# Designing a minibinder for a Chitinophaga nucleotidyl transferase domain

How does a helical protein grip a surface that is part oily and part acidic? At this site on a polymerase nucleotidyl transferase domain-containing protein from Chitinophaga eiseniae, phenylalanines and a leucine lie among glutamates and aspartates. A binder has to cover the hydrophobic groups without leaving the charges short of water or partners.

Target sequence: MDLETIIQELKIVESNLVSIKPSIECYLFGSILTNPQLANDIDVLILYEDNRLLDIVKHEFNLLSTYYPIHLSCFTFSEQRELNFVKGQKALKIFSL

Starting 92-residue minibinder: MREKLEAVLREAERLRDAMDPDSPKAGATREDVLAFIRFVRDTLGGDLPPNVAAFLDRFEREARGPEFNPGDEEARRKIAALVAYFEAELRQ

Co-folded model of the target and the binder:
Amino acid sequence: MDLETIIQELKIVESNLVSIKPSIECYLFGSILTNPQLANDIDVLILYEDNRLLDIVKHEFNLLSTYYPIHLSCFTFSEQRELNFVKGQKALKIFSL
Amino acid sequence: MREKLEAVLREAERLRDAMDPDSPKAGATREDVLAFIRFVRDTLGGDLPPNVAAFLDRFEREARGPEFNPGDEEARRKIAALVAYFEAELRQ
């Protein structure tokens, strides 16, 4: 898969969510970063605070999943701090809202 | 190491499903959560990362508390976070 194309698709998701201001961060991690040509899926991480807005965010990624093999992981910011997932996975931040 | 991670992931997934009140497999108890925590510690042993060990210590404290309910959203988020953590470790 082409990493630049995936980043551009995630930026479109950002633009669709900007007016809602869901207080999230979006990252890529896994094989799409280290070996995109052989990646079978796209590991996306969402950090969130407000659970009520998470369903709207998930809906946008579900729409994208019809075209790309998205694997969505969602942590609260507190859970990320406890597990240090972003650093542990060498995740790349794509956007913050 | 991979075999250990696969074993803990499999048990985490089972517990997650058992903690979900809408699942046909629902029925997790405090003792199921405590047994899972013990299983992770025993299985990973010296390979248990310090941050995961601290997470498990906090989860155990909550599980031993008198108001602990495995079906609560907070408890279910903790098991879901561990599932996601172990999945990501295996996918690397």

Every structure and binding outcome here is computed, not measured. Each design mutates the current lead, which at first is the starting binder, whose third and fourth helices face the target.

1. Following Arg58 to Tyr, how does the binder compare with the current lead? Result: It is predicted to bind far worse. In the binder's third helix, Arg58 packs against target Glu82 and forms a salt bridge with it. Tyrosine cannot supply that positive charge, which may be why the model finds no reliable docking arrangement.

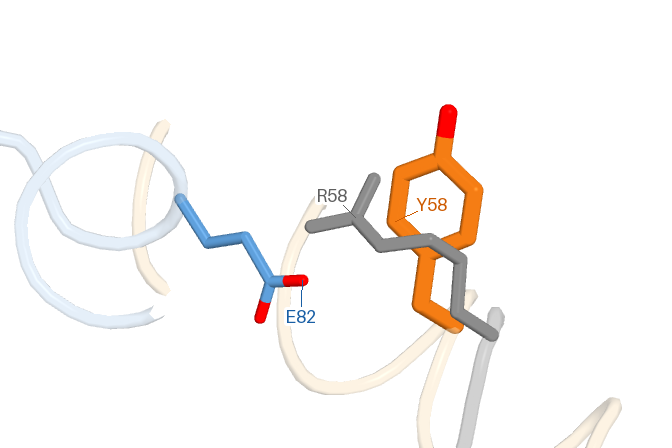
Binder Arg58 to Tyr beside target Glu82, with the old side chain gray, the new one orange and target residues blue. The close-ups each come from a single predicted structure, whose polar contacts are dashed; the discussion ignores those that don't recur across predictions.

2. How does Glu73 to Arg change affinity? Result: It probably leaves it unchanged. Glu73, in the binder's fourth helix, hydrogen-bonds to target Asn51, which arginine only grazes. Binder Arg77 gains a hydrogen bond to target Tyr48, perhaps offsetting the loss.

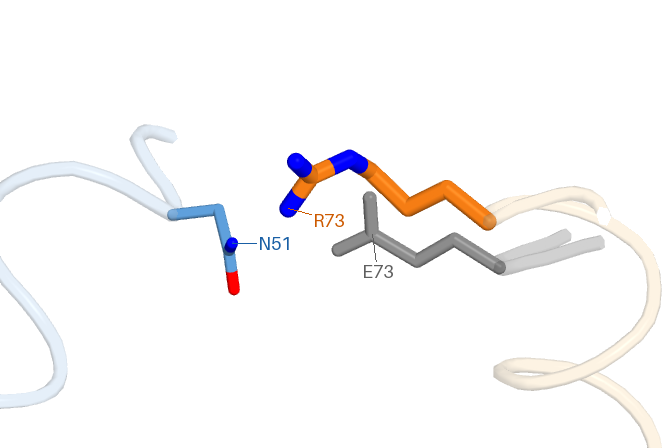
Binder Glu73 to Arg, with target Asn51.

3. Does Ala81 to Gly make this a weaker binder? Result: Yes, much weaker, by prediction. The methyl group of this fourth-helix alanine rests against target Phe75 and Glu79, and without it the binder's placement becomes uncertain. Glycine likely both leaves a gap and loosens the helix.

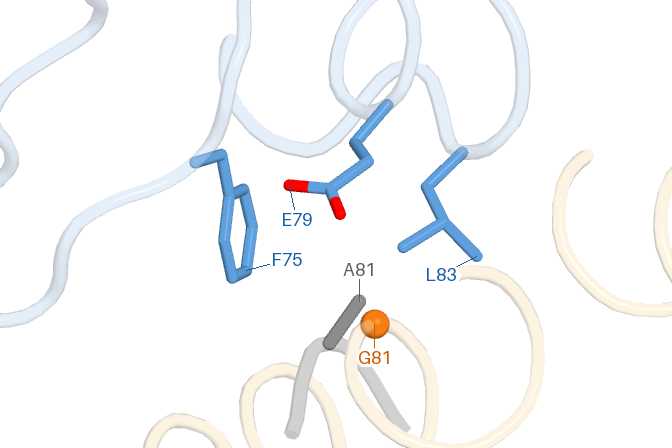
Binder Ala81 to Gly, with target Phe75, Glu79 and Leu83.

4. How does the Gln92 to Tyr variant bind? Result: More weakly than the current lead, the model suggests. Gln92, the binder's last residue, hydrogen-bonds to target Gln89. A rigid aromatic ring may fit poorly here, though the modelled complex is too uncertain to show how.

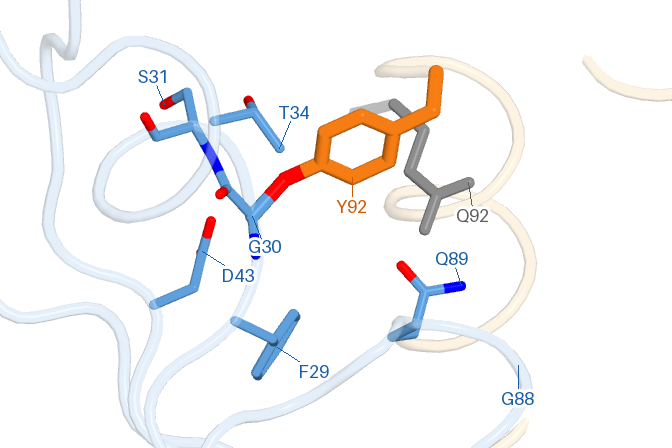
Binder Gln92 to Tyr, with target residues including Phe29, Gly88 and Gln89.

5. Would Gln92 to Ser hurt the binder's grip? Result: No, predicted binding holds steady. The shorter serine loses the hydrogen bond and hardly reaches target Gln89. That bond seems dispensable, so its loss alone is unlikely to explain the tyrosine result.

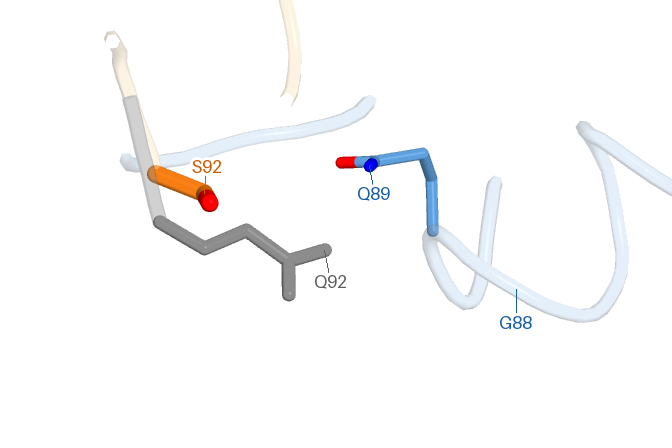
Binder Gln92 to Ser, with target Gly88 and Gln89.

6. Is Glu73 to Phe expected to enhance or reduce affinity? Result: Neither is expected. The ring packs against target Asn51 in place of glutamate's hydrogen bond, while binder Arg77 picks up a hydrogen bond to the backbone of target Cys74. The exchange looks roughly even.

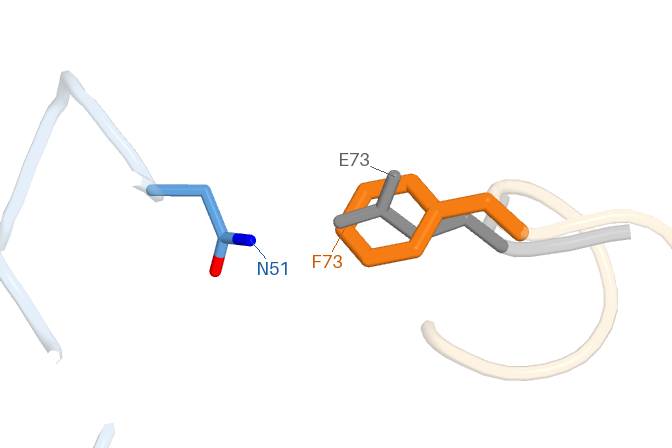
Binder Glu73 to Phe, with target Asn51.

7. Following Glu73 to Tyr, how does the binder compare? Result: It is predicted to bind better, and becomes the current lead. Tyrosine keeps a hydrogen bond to target Asn51 and adds packing against it, while binder Arg91 now also packs against target Asp41. Since phenylalanine brings no gain, the hydroxyl probably makes the difference, letting a flat ring also serve as a polar partner.

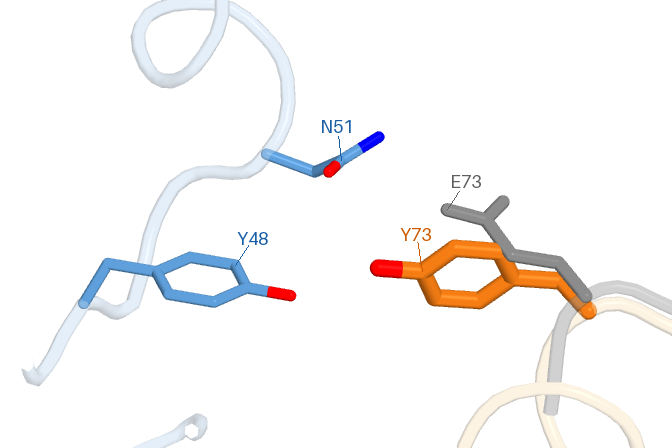
Binder Glu73 to Tyr, with target Tyr48 and Asn51.

8. How does Arg77 to Leu change affinity? Result: It probably lowers it. From the binder's fourth helix, Arg77 forms a salt bridge with target Glu79 and a hydrogen bond to the target's Cys74 backbone. Leucine's hydrocarbon side chain can make neither, and merely brushes target Tyr48, Thr76 and Glu79.

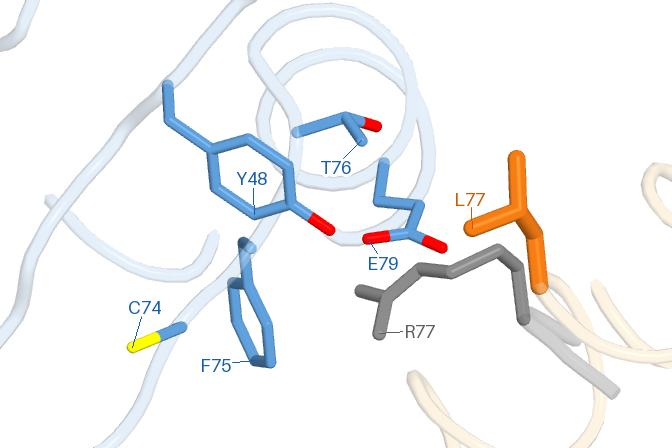
Binder Arg77 to Leu, with target Tyr48, Cys74, Phe75, Thr76 and Glu79.

9. Does Lys78 to Phe make this a weaker binder? Result: No, it is predicted to be far stronger, and takes over as the current lead. Fourth-helix Lys78 has a salt bridge with target Glu82, whereas phenylalanine makes no consistent target contact. Binder Tyr85 also stops packing against target Leu83. The contacts do not explain this gain.

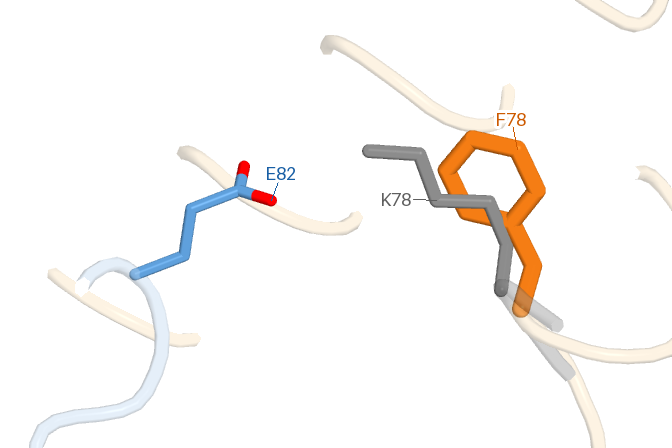
Binder Lys78 to Phe, with target Glu82.

10. How does the Ala88 to Ile variant bind? Result: More weakly, according to the prediction. Late in the binder's fourth helix, Ala88 nestles against target Phe29 and Phe85. Isoleucine touches these plus target Phe75 and Gln89, but more contact need not mean a better fit. Its branched side chain may crowd a space that suits a methyl group.

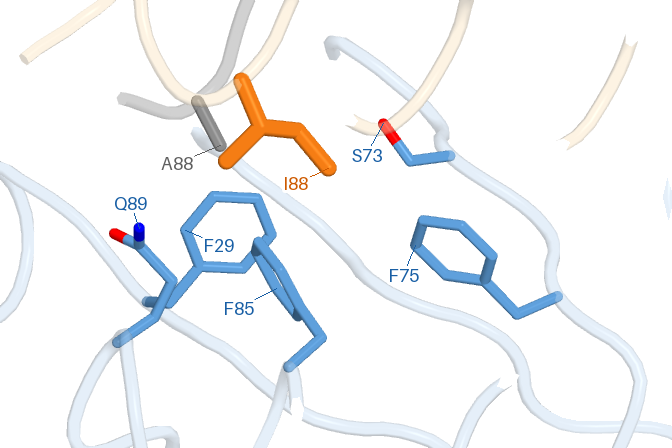
Binder Ala88 to Ile, with target Phe29, Ser73, Phe75, Phe85 and Gln89.

11. Would Ala84 to Gln hurt the binder's grip? Result: No, it is predicted to improve it, and this design becomes the current lead. Ala84, also in the fourth helix, touches only target Phe75. Glutamine packs along target Ser73, Cys74 and Phe75 and hydrogen-bonds to the Cys74 backbone. Its length and amide tip seem well matched to this strand's available backbone.

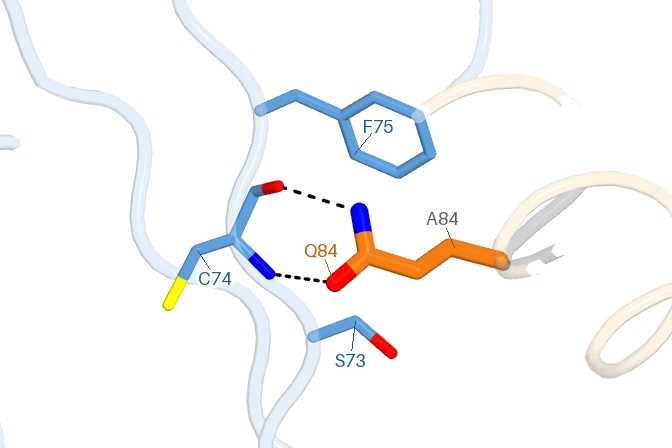
Binder Ala84 to Gln, with target Ser73, Cys74 and Phe75.

12. Is Gln92 to Arg expected to enhance or reduce affinity? Result: The expectation is little change. In the current lead, Gln92 both packs against and hydrogen-bonds to target Gln89. Arginine bonds to the backbone of target Gly88 instead, so a long side chain appears acceptable here when it is flexible and polar.

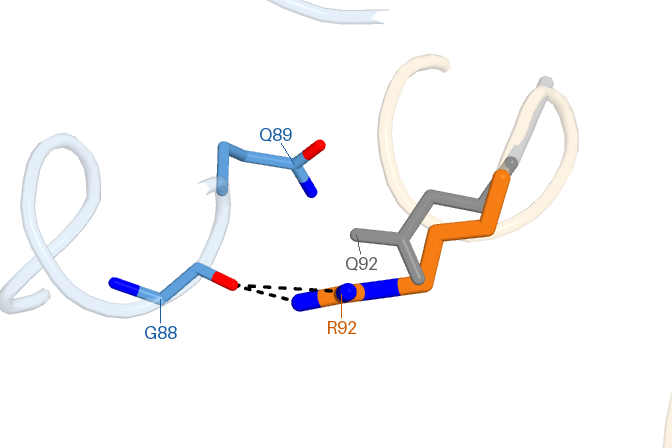
Binder Gln92 to Arg, with target Gly88 and Gln89.

13. Following Asn51 to Gln in the binder, how does binding compare? Result: It is predicted to be comparable. This third-helix asparagine packs against target Leu83 and hydrogen-bonds to its backbone. The longer glutamine keeps only the packing, suggesting that the bond adds little.

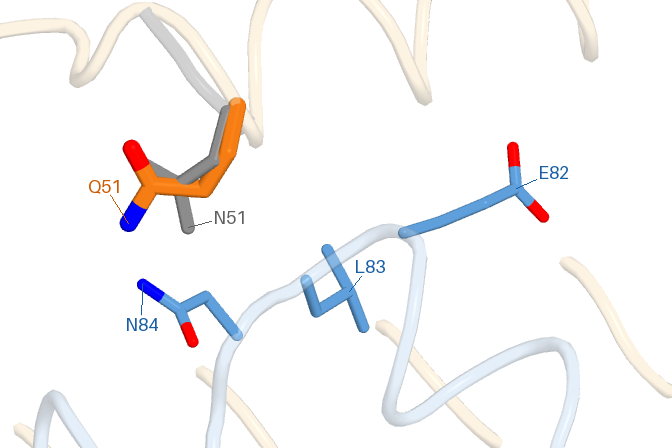
Binder Asn51 to Gln, with target Glu82, Leu83 and Asn84.

14. How does Asp32 to Glu change affinity? Result: Probably not at all. Neither residue makes lasting contact with the target from this spot in the binder's second helix, and the charge stays the same.

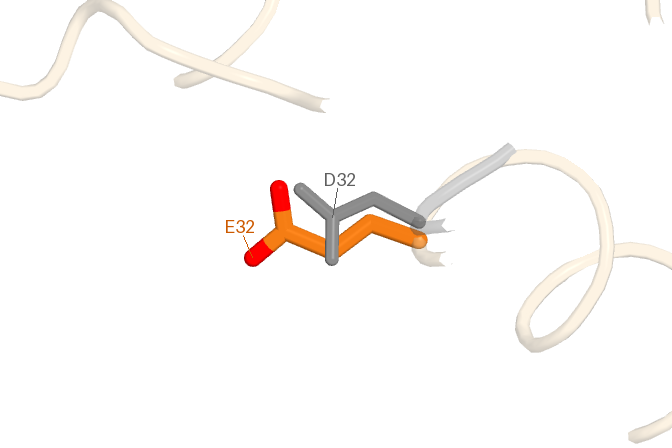
Binder Asp32 to Glu, with no target residue near enough to draw.

15. Does Asn51 to Leu weaken the binder? Result: No, the two are predicted to be about equivalent. Like glutamine, leucine packs against target Leu83 without the backbone hydrogen bond. Polar and oily side chains apparently cover this spot equally well.

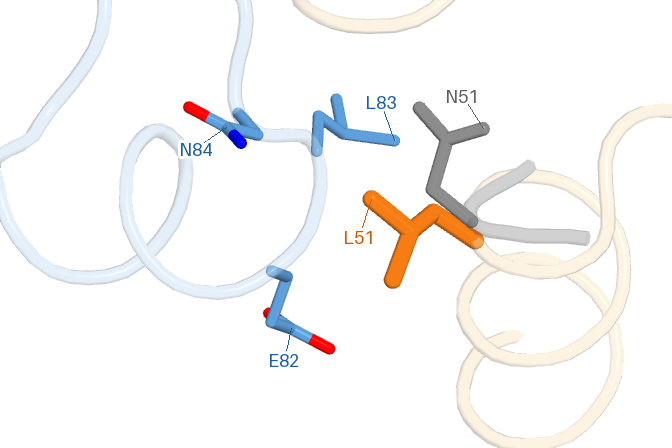
Binder Asn51 to Leu, with target Glu82, Leu83 and Asn84.

16. How does the Gln92 to Asn variant bind? Result: Much as the current lead does, in the model. The shorter amide keeps the hydrogen bond to target Gln89 but gives up the packing, which seems to matter little at the chain's end.

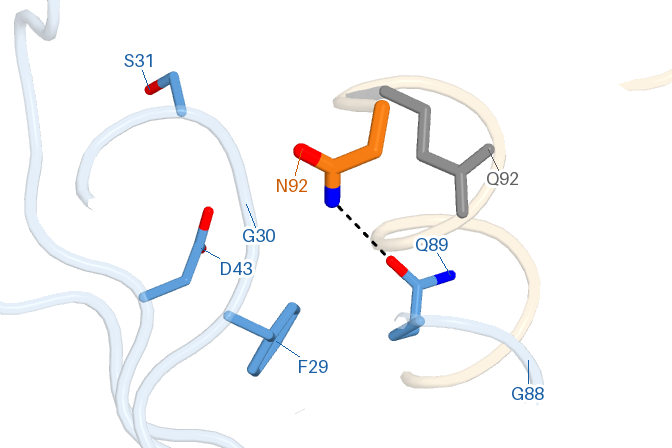
Binder Gln92 to Asn, with target residues including Phe29, Gly88 and Gln89.

17. Would Arg77 to Leu hurt the grip now that the binder carries Phe78 and Gln84? Result: Yes, predicted binding is far weaker. The mutation again removes the side chain that pairs with target Glu79 and the Cys74 backbone, and this time no dependable binding position emerges. The intervening gains evidently cannot stand in for the arginine.

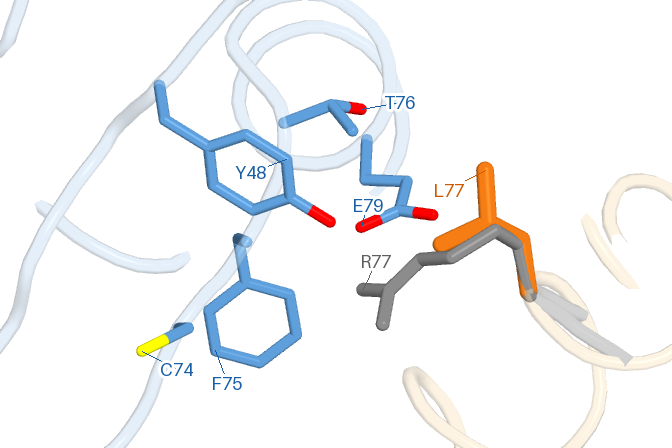
Binder Arg77 to Leu, overlaid on the earlier design's pose, with target Tyr48, Cys74, Phe75, Thr76 and Glu79.

The best design overall is design 11, which carries Glu73 to Tyr, Lys78 to Phe and Ala84 to Gln. It is predicted to bind far better than the starting binder, with a confidently modelled interface. In this complex, binder Tyr73 still packs against target Asn51, but its hydrogen bond goes to target Tyr48.

Final sequence: MREKLEAVLREAERLRDAMDPDSPKAGATREDVLAFIRFVRDTLGGDLPPNVAAFLDRFEREARGPEFNPGDYEARRFIAALVQYFEAELRQ

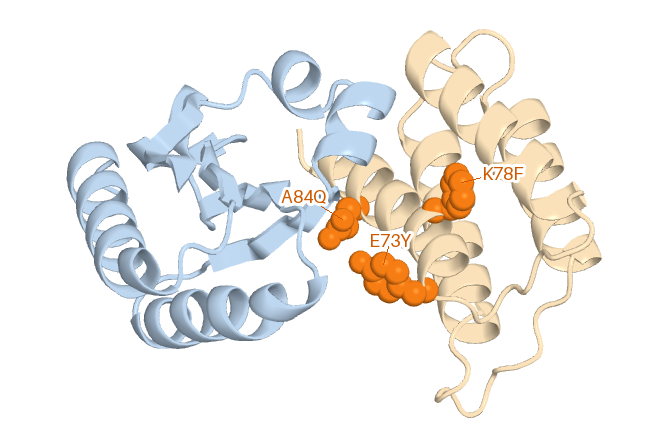
The whole final complex, with the target pale blue, the binder pale orange and side chains that differ from the start as orange spheres.

So what does this target want? The predictions favor arginines at binder positions 58 and 77, facing target Glu82 and Glu79. They favor alanines at 81 and 88, against the target's phenylalanines. Side chains that both pack and hydrogen-bond do best at 73 (tyrosine) and 84 (glutamine), and phenylalanine is strongly preferred over lysine at 78 for reasons that remain unclear.

Several binder residues contribute modelled contacts but go untested. Phe55 covers target Glu82 and Leu83, Tyr85 packs against target Phe85, Glu89 bonds to target Gln89, and Arg91 pairs with target Asp41 and Asp43.

Binder positions 32 and 51 tolerate the substitutions tried, and 92 accepts serine, asparagine or arginine. The predictions argue against tyrosine at 92, glycine at 81, branched bulk at 88, and trading Arg58 or Arg77 for an uncharged, hydrophobic side chain.